# Variants of a minibinder against 5-formyltetrahydrofolate cyclo-ligase

The target is 5-formyltetrahydrofolate cyclo-ligase from Bacteroidaceae.

Target sequence: MSQNNETKIDSYITALMTVYSPATNESDATHWFSTEDVYEAIKKIDPGTSVSLEDVYNSLLMGGFRFQPRPGTLGCEFRWMFKQK

Starting binder sequence: MSERLRALAELLEKNIRELQRYKRLLRGARGGSAEIRSRLTFKARVYAHQALYLIEEIDKLLAASGTDTPAERAVRRLVAKSKRVLEAAEND

Modelled complex:
Amino acid sequence: MSQNNETKIDSYITALMTVYSPATNESDATHWFSTEDVYEAIKKIDPGTSVSLEDVYNSLLMGGFRFQPRPGTLGCEFRWMFKQK
Amino acid sequence: MSERLRALAELLEKNIRELQRYKRLLRGARGGSAEIRSRLTFKARVYAHQALYLIEEIDKLLAASGTDTPAERAVRRLVAKSKRVLEAAEND
């Protein structure tokens, strides 16, 4: 394994990317998920996982996903921009 | 000073307070479980990320304004303080 430092999160993000891609701008975003939303989805699939919220955050960031306020909000609800394939 | 600039400044101030709170909790959790420390680290990173985004937006509005009212000076001081807090938090 050349990726001994990778978290198990990479496999979950890969699976996620079969359905979603990173939205490149707000008009492409079909879903706005919190880091917690993604984490809870992973926990439903694999309740015994050791993946943490920090792991999810870092992997989404490294996967090219953007984290910013939803349009029309007061800027207090930052979410990850997802585009459903 | 515009309504948007005031709102962004208030949000920045809130995010900086929360960042500092979670950094204090992290210092108190050094002997605690890895799970607790990871959760606190995540929160601190989120508030720091949001603060950086807010600073960029505020800087754009201040540059576009081109004025130097007392309220705008207070916001500039808040931004400068916030940058120092973010630098200190990163080095922790």
């Amino acid at each position: 394994m050349s990726q001994n430092n990778e978290t198990k999160i990479d496999s979950y993000i890969t699976a996620l990317m079969t359905v979603y891609s990173p939205a490149t701008n707000e008009s492409d975003a079909t879903h706005w998920f919190s880091t917690e939303d993604v984490y809870e989805a992973i926990k439903k699939i694999d309740p015994g996982t050791s993946v943490s919220l920090e792991d999810v955050y870092n992997s989404l960031l490294m996967g090219g996903f953007r984290f910013q306020p939803r349009p029309g909000t007061l800027g207090c609800e930052f979410r990850w921009m997802f585009k459903q394939k | 000073m515009s309504e948007r600039l005031r709102a962004l400044a208030e949000l920045l101030e809130k995010n900086i307070r929360e960042l500092q709170r979670y950094k204090r909790l992290l210092r108190g959790a050094r002997g605690g479980s890895a799970e607790i420390r990871s959760r606190l680290t995540f929160k601190a990173r989120v508030y720091a990320h949001q603060a950086l985004y807010l600073i960029e937006e505020i800087d754009k509005l201040l540059a576009a304004s081109g004025t130097d009212t007392p309220a705008e000076r207070a916001v500039r001081r808040l931004v400068a303080k916030s940058k120092r807090v973010l630098e200190a938090a990163e080095n922790d």

All structures and outcomes reported here are computed predictions, plausible but untested by experiment.

## Step 1: p.Arg45Thr

Binder Arg45, in helix 2, forms a salt bridge with target Glu54 and a hydrogen bond with target Asn58. With threonine in its place, predicted binding is reduced, and the starting design remains the current lead. No reliable bound arrangement emerges. Threonine is uncharged and probably too short to reach these partners.

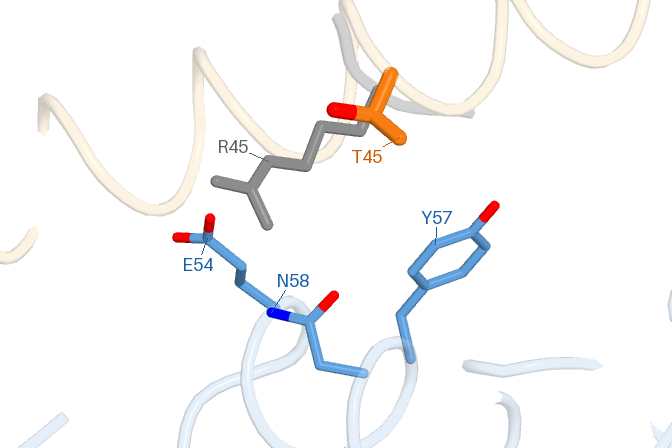
Binder change p.Arg45Thr, with the old side chain in gray, the new one in orange, and target Glu54, Tyr57 and Asn58 in blue. Only one of the repeated predictions is pictured each time, with dashes for its possible hydrogen bonds; the discussion ignores those that don't recur across predictions.

## Step 2: p.Arg45Lys

Lysine replaces the same arginine, the partner of target Glu54 and Asn58. Predicted binding is greatly improved, and this variant becomes the current lead. Lys45 keeps both the salt bridge and the hydrogen bond, and also lies against target Tyr57. Its slimmer tip may fit this target helix better while still supplying a positive charge.

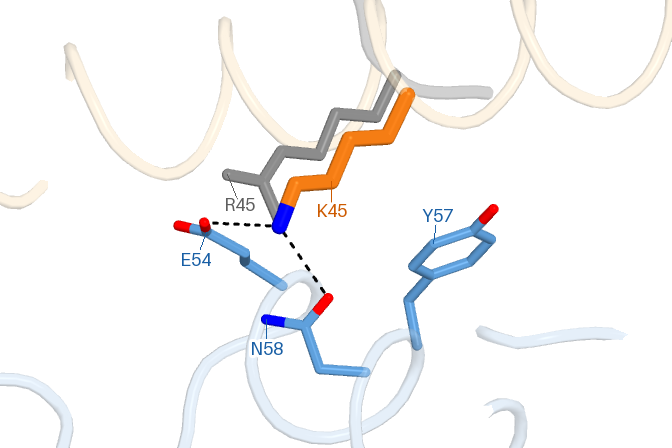
Binder change p.Arg45Lys beside target Glu54, Tyr57 and Asn58.

## Step 3: p.Leu54Lys

Binder Leu54, in helix 2, rests against target Phe78 and is changed to lysine. The variant is inferior to the current lead by the score. Lys54 instead contacts target Gly75 and hydrogen-bonds to its backbone, while binder Leu11 loses Gly75 and binder Gln50 loses target Phe67. The new polar contact apparently does not repay the lost packing.

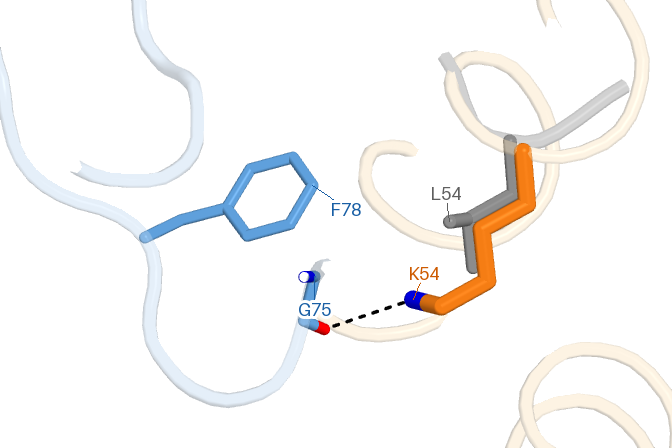
Binder change p.Leu54Lys with target Gly75 and Phe78.

## Step 4: p.Ala34Pro, p.Phe42Met and p.Gln50Ile

Three residues of binder helix 2 change together. Ala34 has no stable target contact, Phe42 touches target Thr35, Leu53, Glu54 and Tyr57, and Gln50 touches target Phe67 and Phe78. Predicted binding is sharply reduced, and the changes are dropped. The binder cannot be placed with confidence. Proline may disturb the helix and methionine lacks a broad aromatic face, but the effects of the three changes cannot be separated.

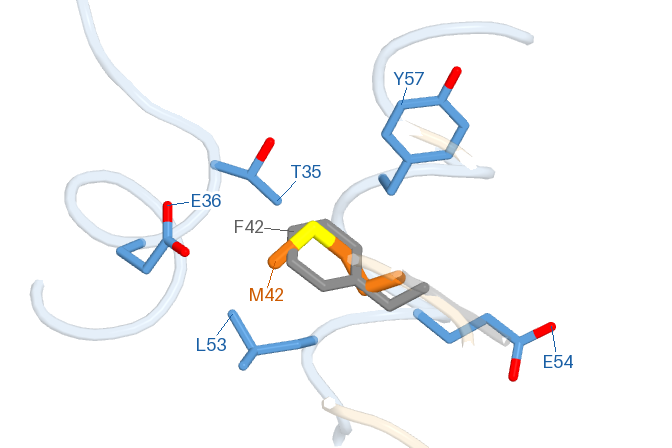
Binder change p.Phe42Met among target Thr35, Glu36, Leu53, Glu54 and Tyr57.

## Step 5: p.Lys14Glu, p.Phe42Ile and p.Leu54Pro

Binder Lys14, in helix 1, makes no persistent contact. In helix 2, Phe42 meets target Thr35, Leu53, Glu54 and Tyr57, and Leu54 meets target Phe78. By the score, the triple variant is far inferior to the current lead. It yields no dependable complex. A proline within helix 2 and the loss of the ring at position 42 are both plausible causes, and the charge reversal may also contribute.

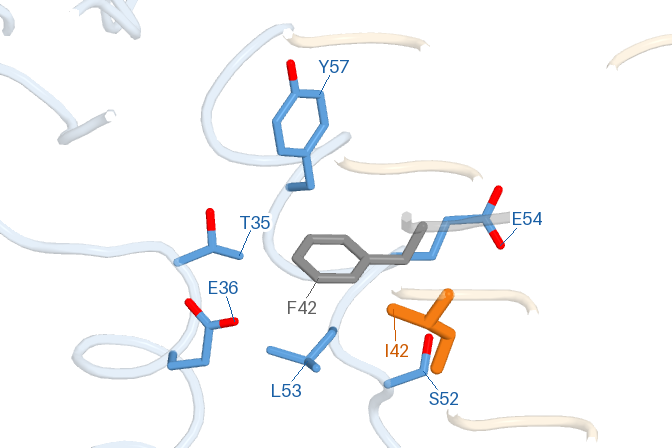
Binder change p.Phe42Ile among target Thr35, Glu36, Ser52, Leu53, Glu54 and Tyr57.

## Step 6: p.Val46Phe

Binder Val46, in helix 2, sits against target Tyr57 and Phe67. With phenylalanine here, predicted binding is strongly reduced, so valine stays. The binder's position on the target becomes uncertain. The space beside the two target rings probably suits a compact side chain better than a third ring.

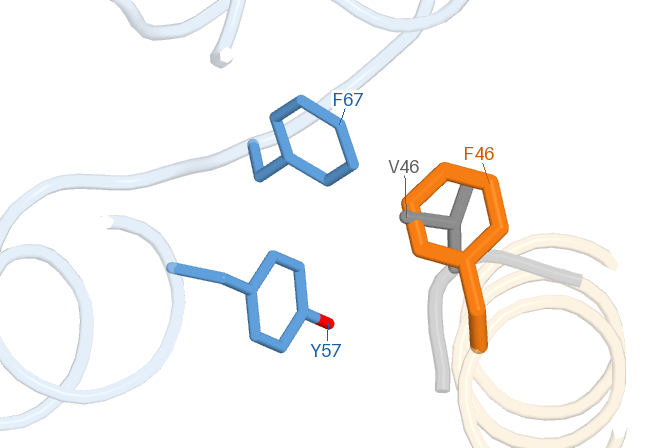
Binder change p.Val46Phe next to target Tyr57 and Phe67.

## Step 7: p.Ser38Phe

Phenylalanine replaces binder Ser38, a helix 2 residue that hydrogen-bonds to target Ser52 and Glu54. The result is far inferior by the score and is set aside. No convincing binding mode is found. The change removes a hydroxyl and likely crowds a close polar contact.

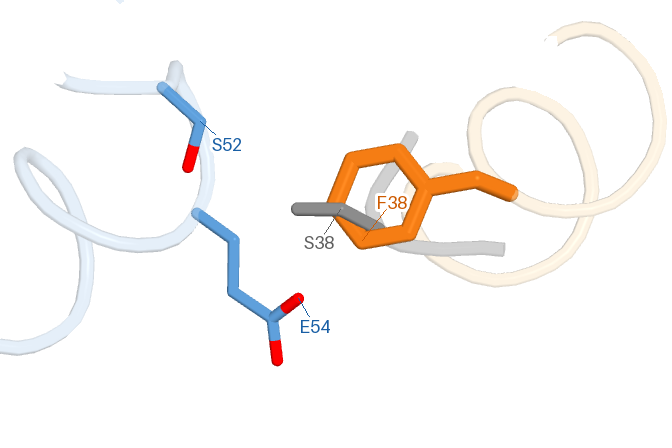
Binder change p.Ser38Phe near target Ser52 and Glu54.

## Step 8: p.Leu11Asn

Binder Leu11, in helix 1, touches Gly75 in a target loop and is changed to asparagine. Predicted binding is improved, and the change joins Lys45 in the current lead. Asn11 hydrogen-bonds to the backbone of target Leu74, while binder Ala7 gains contact with Leu74 and binder Leu54 with Gly75. A polar side chain may suit the exposed backbone of this loop better than a hydrocarbon does.

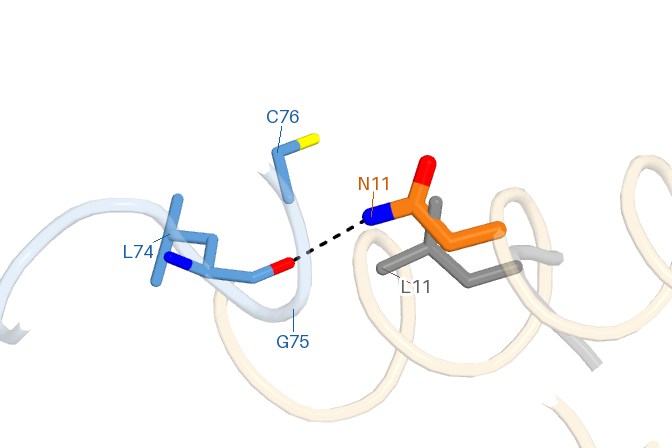
Binder change p.Leu11Asn alongside target Leu74, Gly75 and Cys76.

## Step 9: p.Ala7Met, p.Lys43Asn and p.Gln50His

Binder Ala7, in helix 1, contacts target Leu74. In helix 2, Lys43 only grazes target Glu36, and Gln50 lies against target Phe67 and Phe78. When all three change, predicted binding is greatly reduced, and the current lead stands. Met7 still meets Leu74, Asn43 has no lasting contact, and His50 keeps only Phe78. Binder Leu54 also loses target Gly75 and Phe78. Poorer packing around the two target phenylalanines may be responsible, although no single change can be blamed.

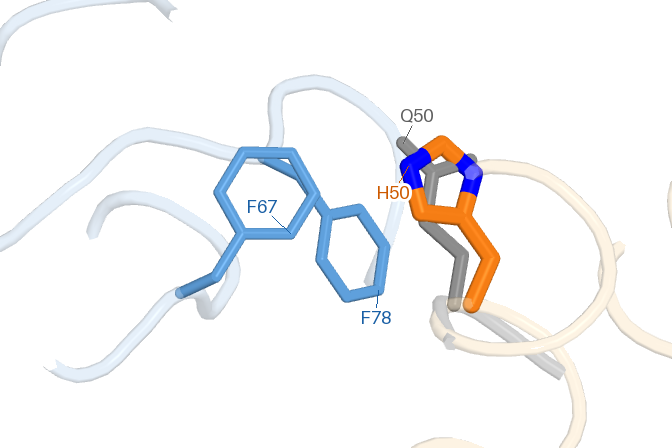
Binder change p.Gln50His with target Phe67 and Phe78.

## Step 10: p.Asn11Gln

Binder Asn11, hydrogen-bonded to the backbone of target Leu74, is lengthened by one methylene to glutamine. Predicted binding is essentially unchanged, and asparagine is retained. Gln11 rests against target Gly75 and Cys76, and binder Leu54 loses Gly75. The hydrogen bond thus seems replaceable by other contacts between a polar residue and this loop.

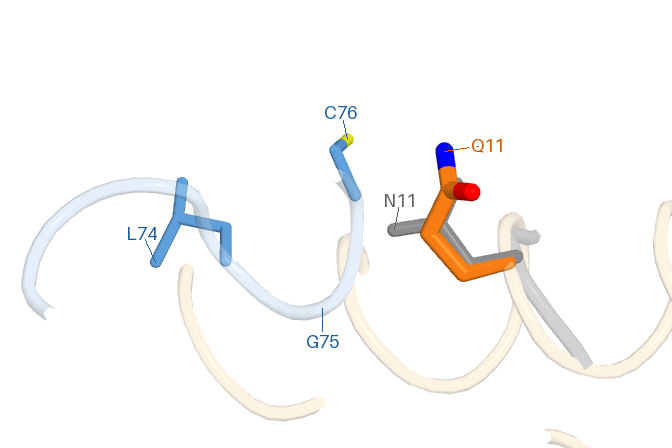
Binder change p.Asn11Gln beside target Leu74, Gly75 and Cys76.

## Step 11: p.Lys45His

Histidine replaces binder Lys45, which pairs with target Glu54, lies against Tyr57 and hydrogen-bonds to Asn58. This variant is far inferior by the score, and lysine stays. His45 keeps only the Tyr57 contact. Binder His49 gains packing against Tyr57, but binder Thr41 loses Glu54. Histidine is shorter and mostly neutral at physiological pH, which supports the inference that this position needs both reach and charge.

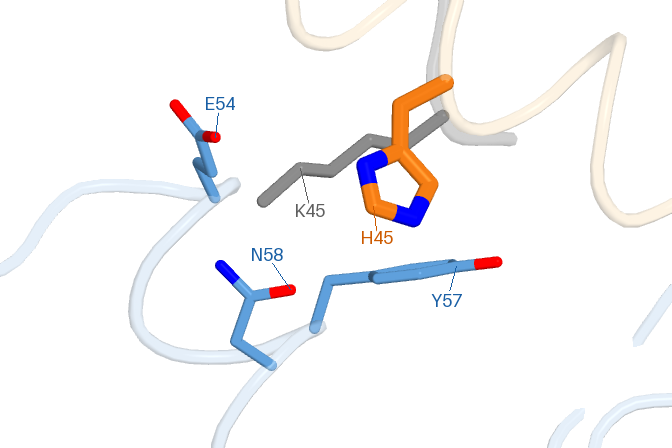
Binder change p.Lys45His with target Glu54, Tyr57 and Asn58.

## Step 12: p.Phe42Tyr

In the current lead, binder Phe42 contacts target Thr35, Glu36, Leu53, Glu54 and Tyr57. Adding a hydroxyl to make tyrosine leaves predicted binding about the same, and the change is not kept. Tyr42 preserves most of the packing and hydrogen-bonds to Glu36. The ring probably does the main work, and the new bond may only offset the cost of taking the hydroxyl out of water.

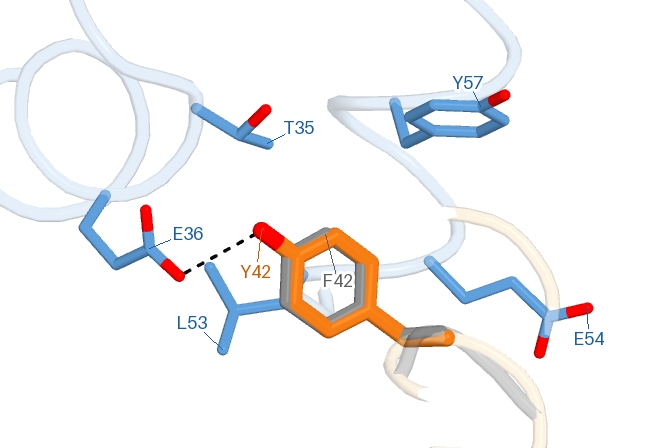
Binder change p.Phe42Tyr among target Thr35, Glu36, Leu53, Glu54 and Tyr57.

## Step 13: p.Arg4Lys, p.Leu8Tyr and p.Tyr53Trp

In binder helix 1, Arg4 contacts target Leu74, and Leu8 just brushes target Leu74 and Gly75. In helix 2, Tyr53 lies against target Gln68, Pro69 and Phe78. The combined variant is superior by the score, and all three changes enter the current lead.

Lys4 has only marginal contact with Leu74, Tyr8 settles against Leu74 and Gly75, and Trp53 keeps the partners of the tyrosine it replaces. Binder Glu3 gains Leu74, while binder Leu54 loses Gly75 and Phe78. The larger aromatic side chains may cover the target's loop and strands more fully, but the gain can be assigned only to the set.

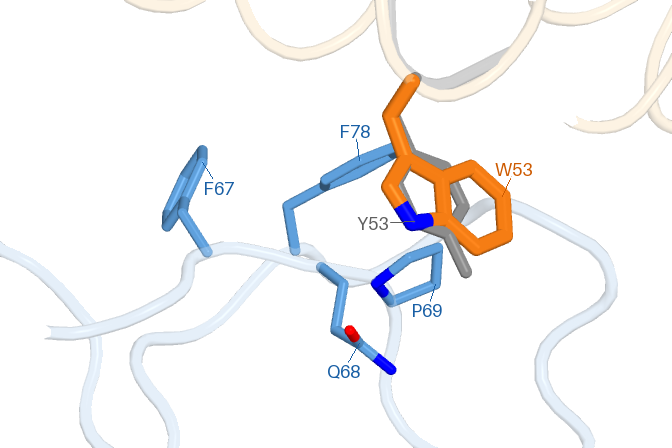
Binder change p.Tyr53Trp with target Phe67, Gln68, Pro69 and Phe78.

## Step 14: p.Gln50Tyr

Binder Gln50, which spans target Phe67 and Phe78, is changed to tyrosine. Predicted binding is markedly reduced, so glutamine remains. Tyr50 keeps Phe78, touches target Gly75 and hydrogen-bonds to its backbone, but gives up Phe67. Binder Glu3 also loses target Leu74. Histidine at this position likewise lacks the Phe67 contact, suggesting that a rigid ring fits less well than flexible glutamine.

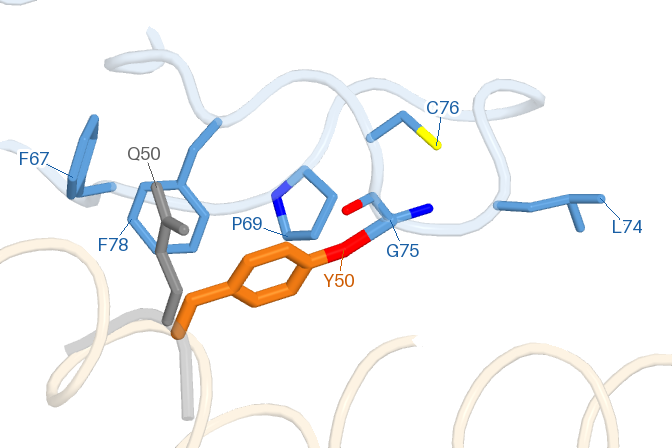
Binder change p.Gln50Tyr amid target Phe67, Pro69, Leu74, Gly75, Cys76 and Phe78.

## Step 15: p.Leu19Tyr

Tyrosine replaces binder Leu19, a helix 1 residue with no consistent target contact. The variant is comparable by the score and is not carried forward. Tyr19 does not engage the target either, which likely explains the neutral result.

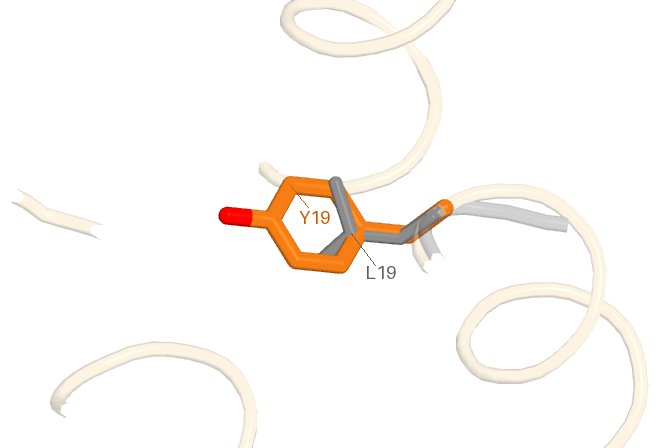
Binder change p.Leu19Tyr, with no target residue near enough to be drawn.

## Step 16: p.Asn11Glu

Binder Asn11, the hydrogen-bond partner of the target Leu74 backbone, becomes glutamate. Predicted binding is effectively unchanged, and the current lead is kept. Glu11 touches target Cys76, and binder Glu3 loses Leu74. Asparagine, glutamine and glutamate all perform similarly here, so polarity appears to matter more than one particular bond.

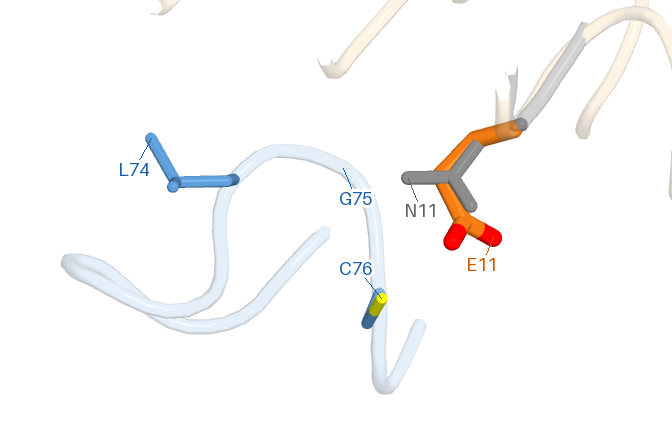
Binder change p.Asn11Glu near target Leu74, Gly75 and Cys76.

## Step 17: p.Ser38Thr

Binder Ser38 hydrogen-bonds to target Glu54 in the current lead, and threonine adds a methyl group beside its hydroxyl. By the score the variant is far inferior, and serine is retained. Thr38 makes only glancing contact with Glu54. Binder Thr41 loses Glu54 and binder Phe42 loses target Thr35, although binder Leu54 regains target Phe78. Together with the phenylalanine result, this suggests that even a little extra bulk unsettles this end of the interface.

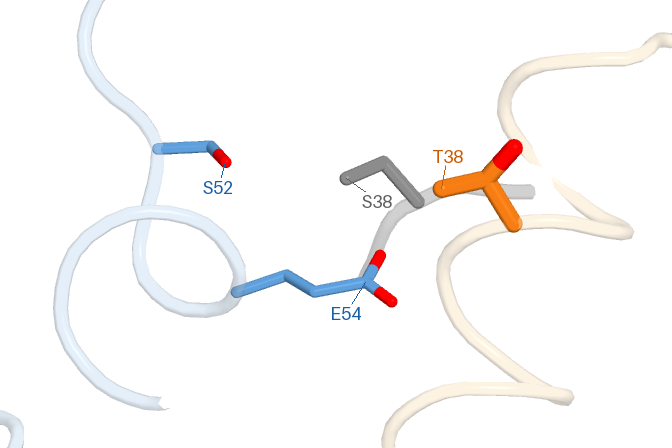
Binder change p.Ser38Thr next to target Ser52 and Glu54.

## Step 18: p.Val46Trp

Tryptophan replaces binder Val46, which contacts target Tyr57 and Phe67. Predicted binding is greatly reduced, and the change is discarded. Trp46 keeps both partners and also reaches target Phe78 and Trp80. Binder Ser38 gains a hydrogen bond to target Ser52, while binder Gln50 loses Phe67. The contacts alone do not explain so large a drop, but crowding would be consistent with the phenylalanine result at this position.

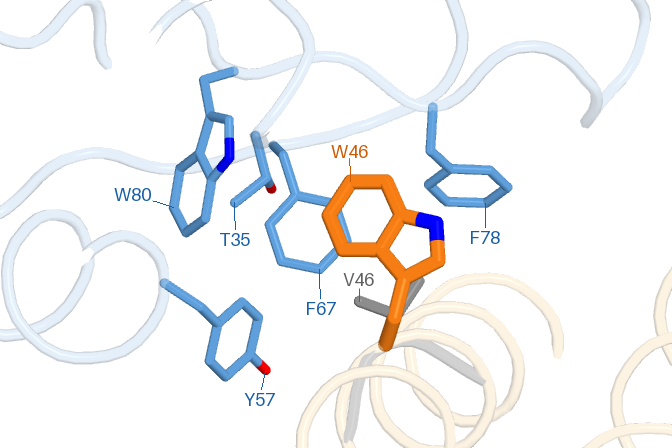
Binder change p.Val46Trp among target Thr35, Tyr57, Phe67, Phe78 and Trp80.

## The best design and what the predictions favor

The best design is the variant from step 13, which carries p.Arg4Lys, p.Leu8Tyr, p.Leu11Asn, p.Arg45Lys and p.Tyr53Trp. It is far superior to the start by the score, and its interface is modelled with confidence.

Final binder sequence: MSEKLRAYAENLEKNIRELQRYKRLLRGARGGSAEIRSRLTFKAKVYAHQALWLIEEIDKLLAASGTDTPAERAVRRLVAKSKRVLEAAEND

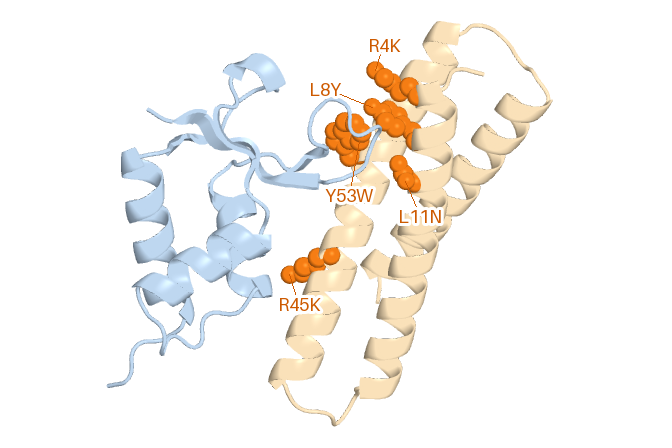
The whole final complex, with the target in pale blue, the binder in pale orange and the side chains that differ from the start as orange spheres.

Binder helix 2 carries most of the interface. Around target Glu54 and Tyr57, the predictions favor a small serine at binder position 38, phenylalanine or tyrosine at 42, and a long, positively charged side chain at 45, with lysine well ahead of arginine. Toward target Phe67 and Phe78, they favor compact valine at 46 and flexible glutamine at 50, and they accommodate a large aromatic residue at 53. Binder Thr41 and His49 also make contact but are not varied.

Binder helix 1 meets the target loop from Leu74 to Cys76, where the predictions favor a polar residue over leucine at position 11. Binder Lys4, Tyr8 and Trp53 are supported only as a group.

The predictions argue against added bulk at binder position 38, aromatic rings at 46 and 50, shorter neutral residues at 45 and lysine at 54. Proline in helix 2 is also suspect, although it appears only alongside other changes. Overall, they favor side chains that fit the available space and preserve their neighbors' contacts over those that simply touch more of the target.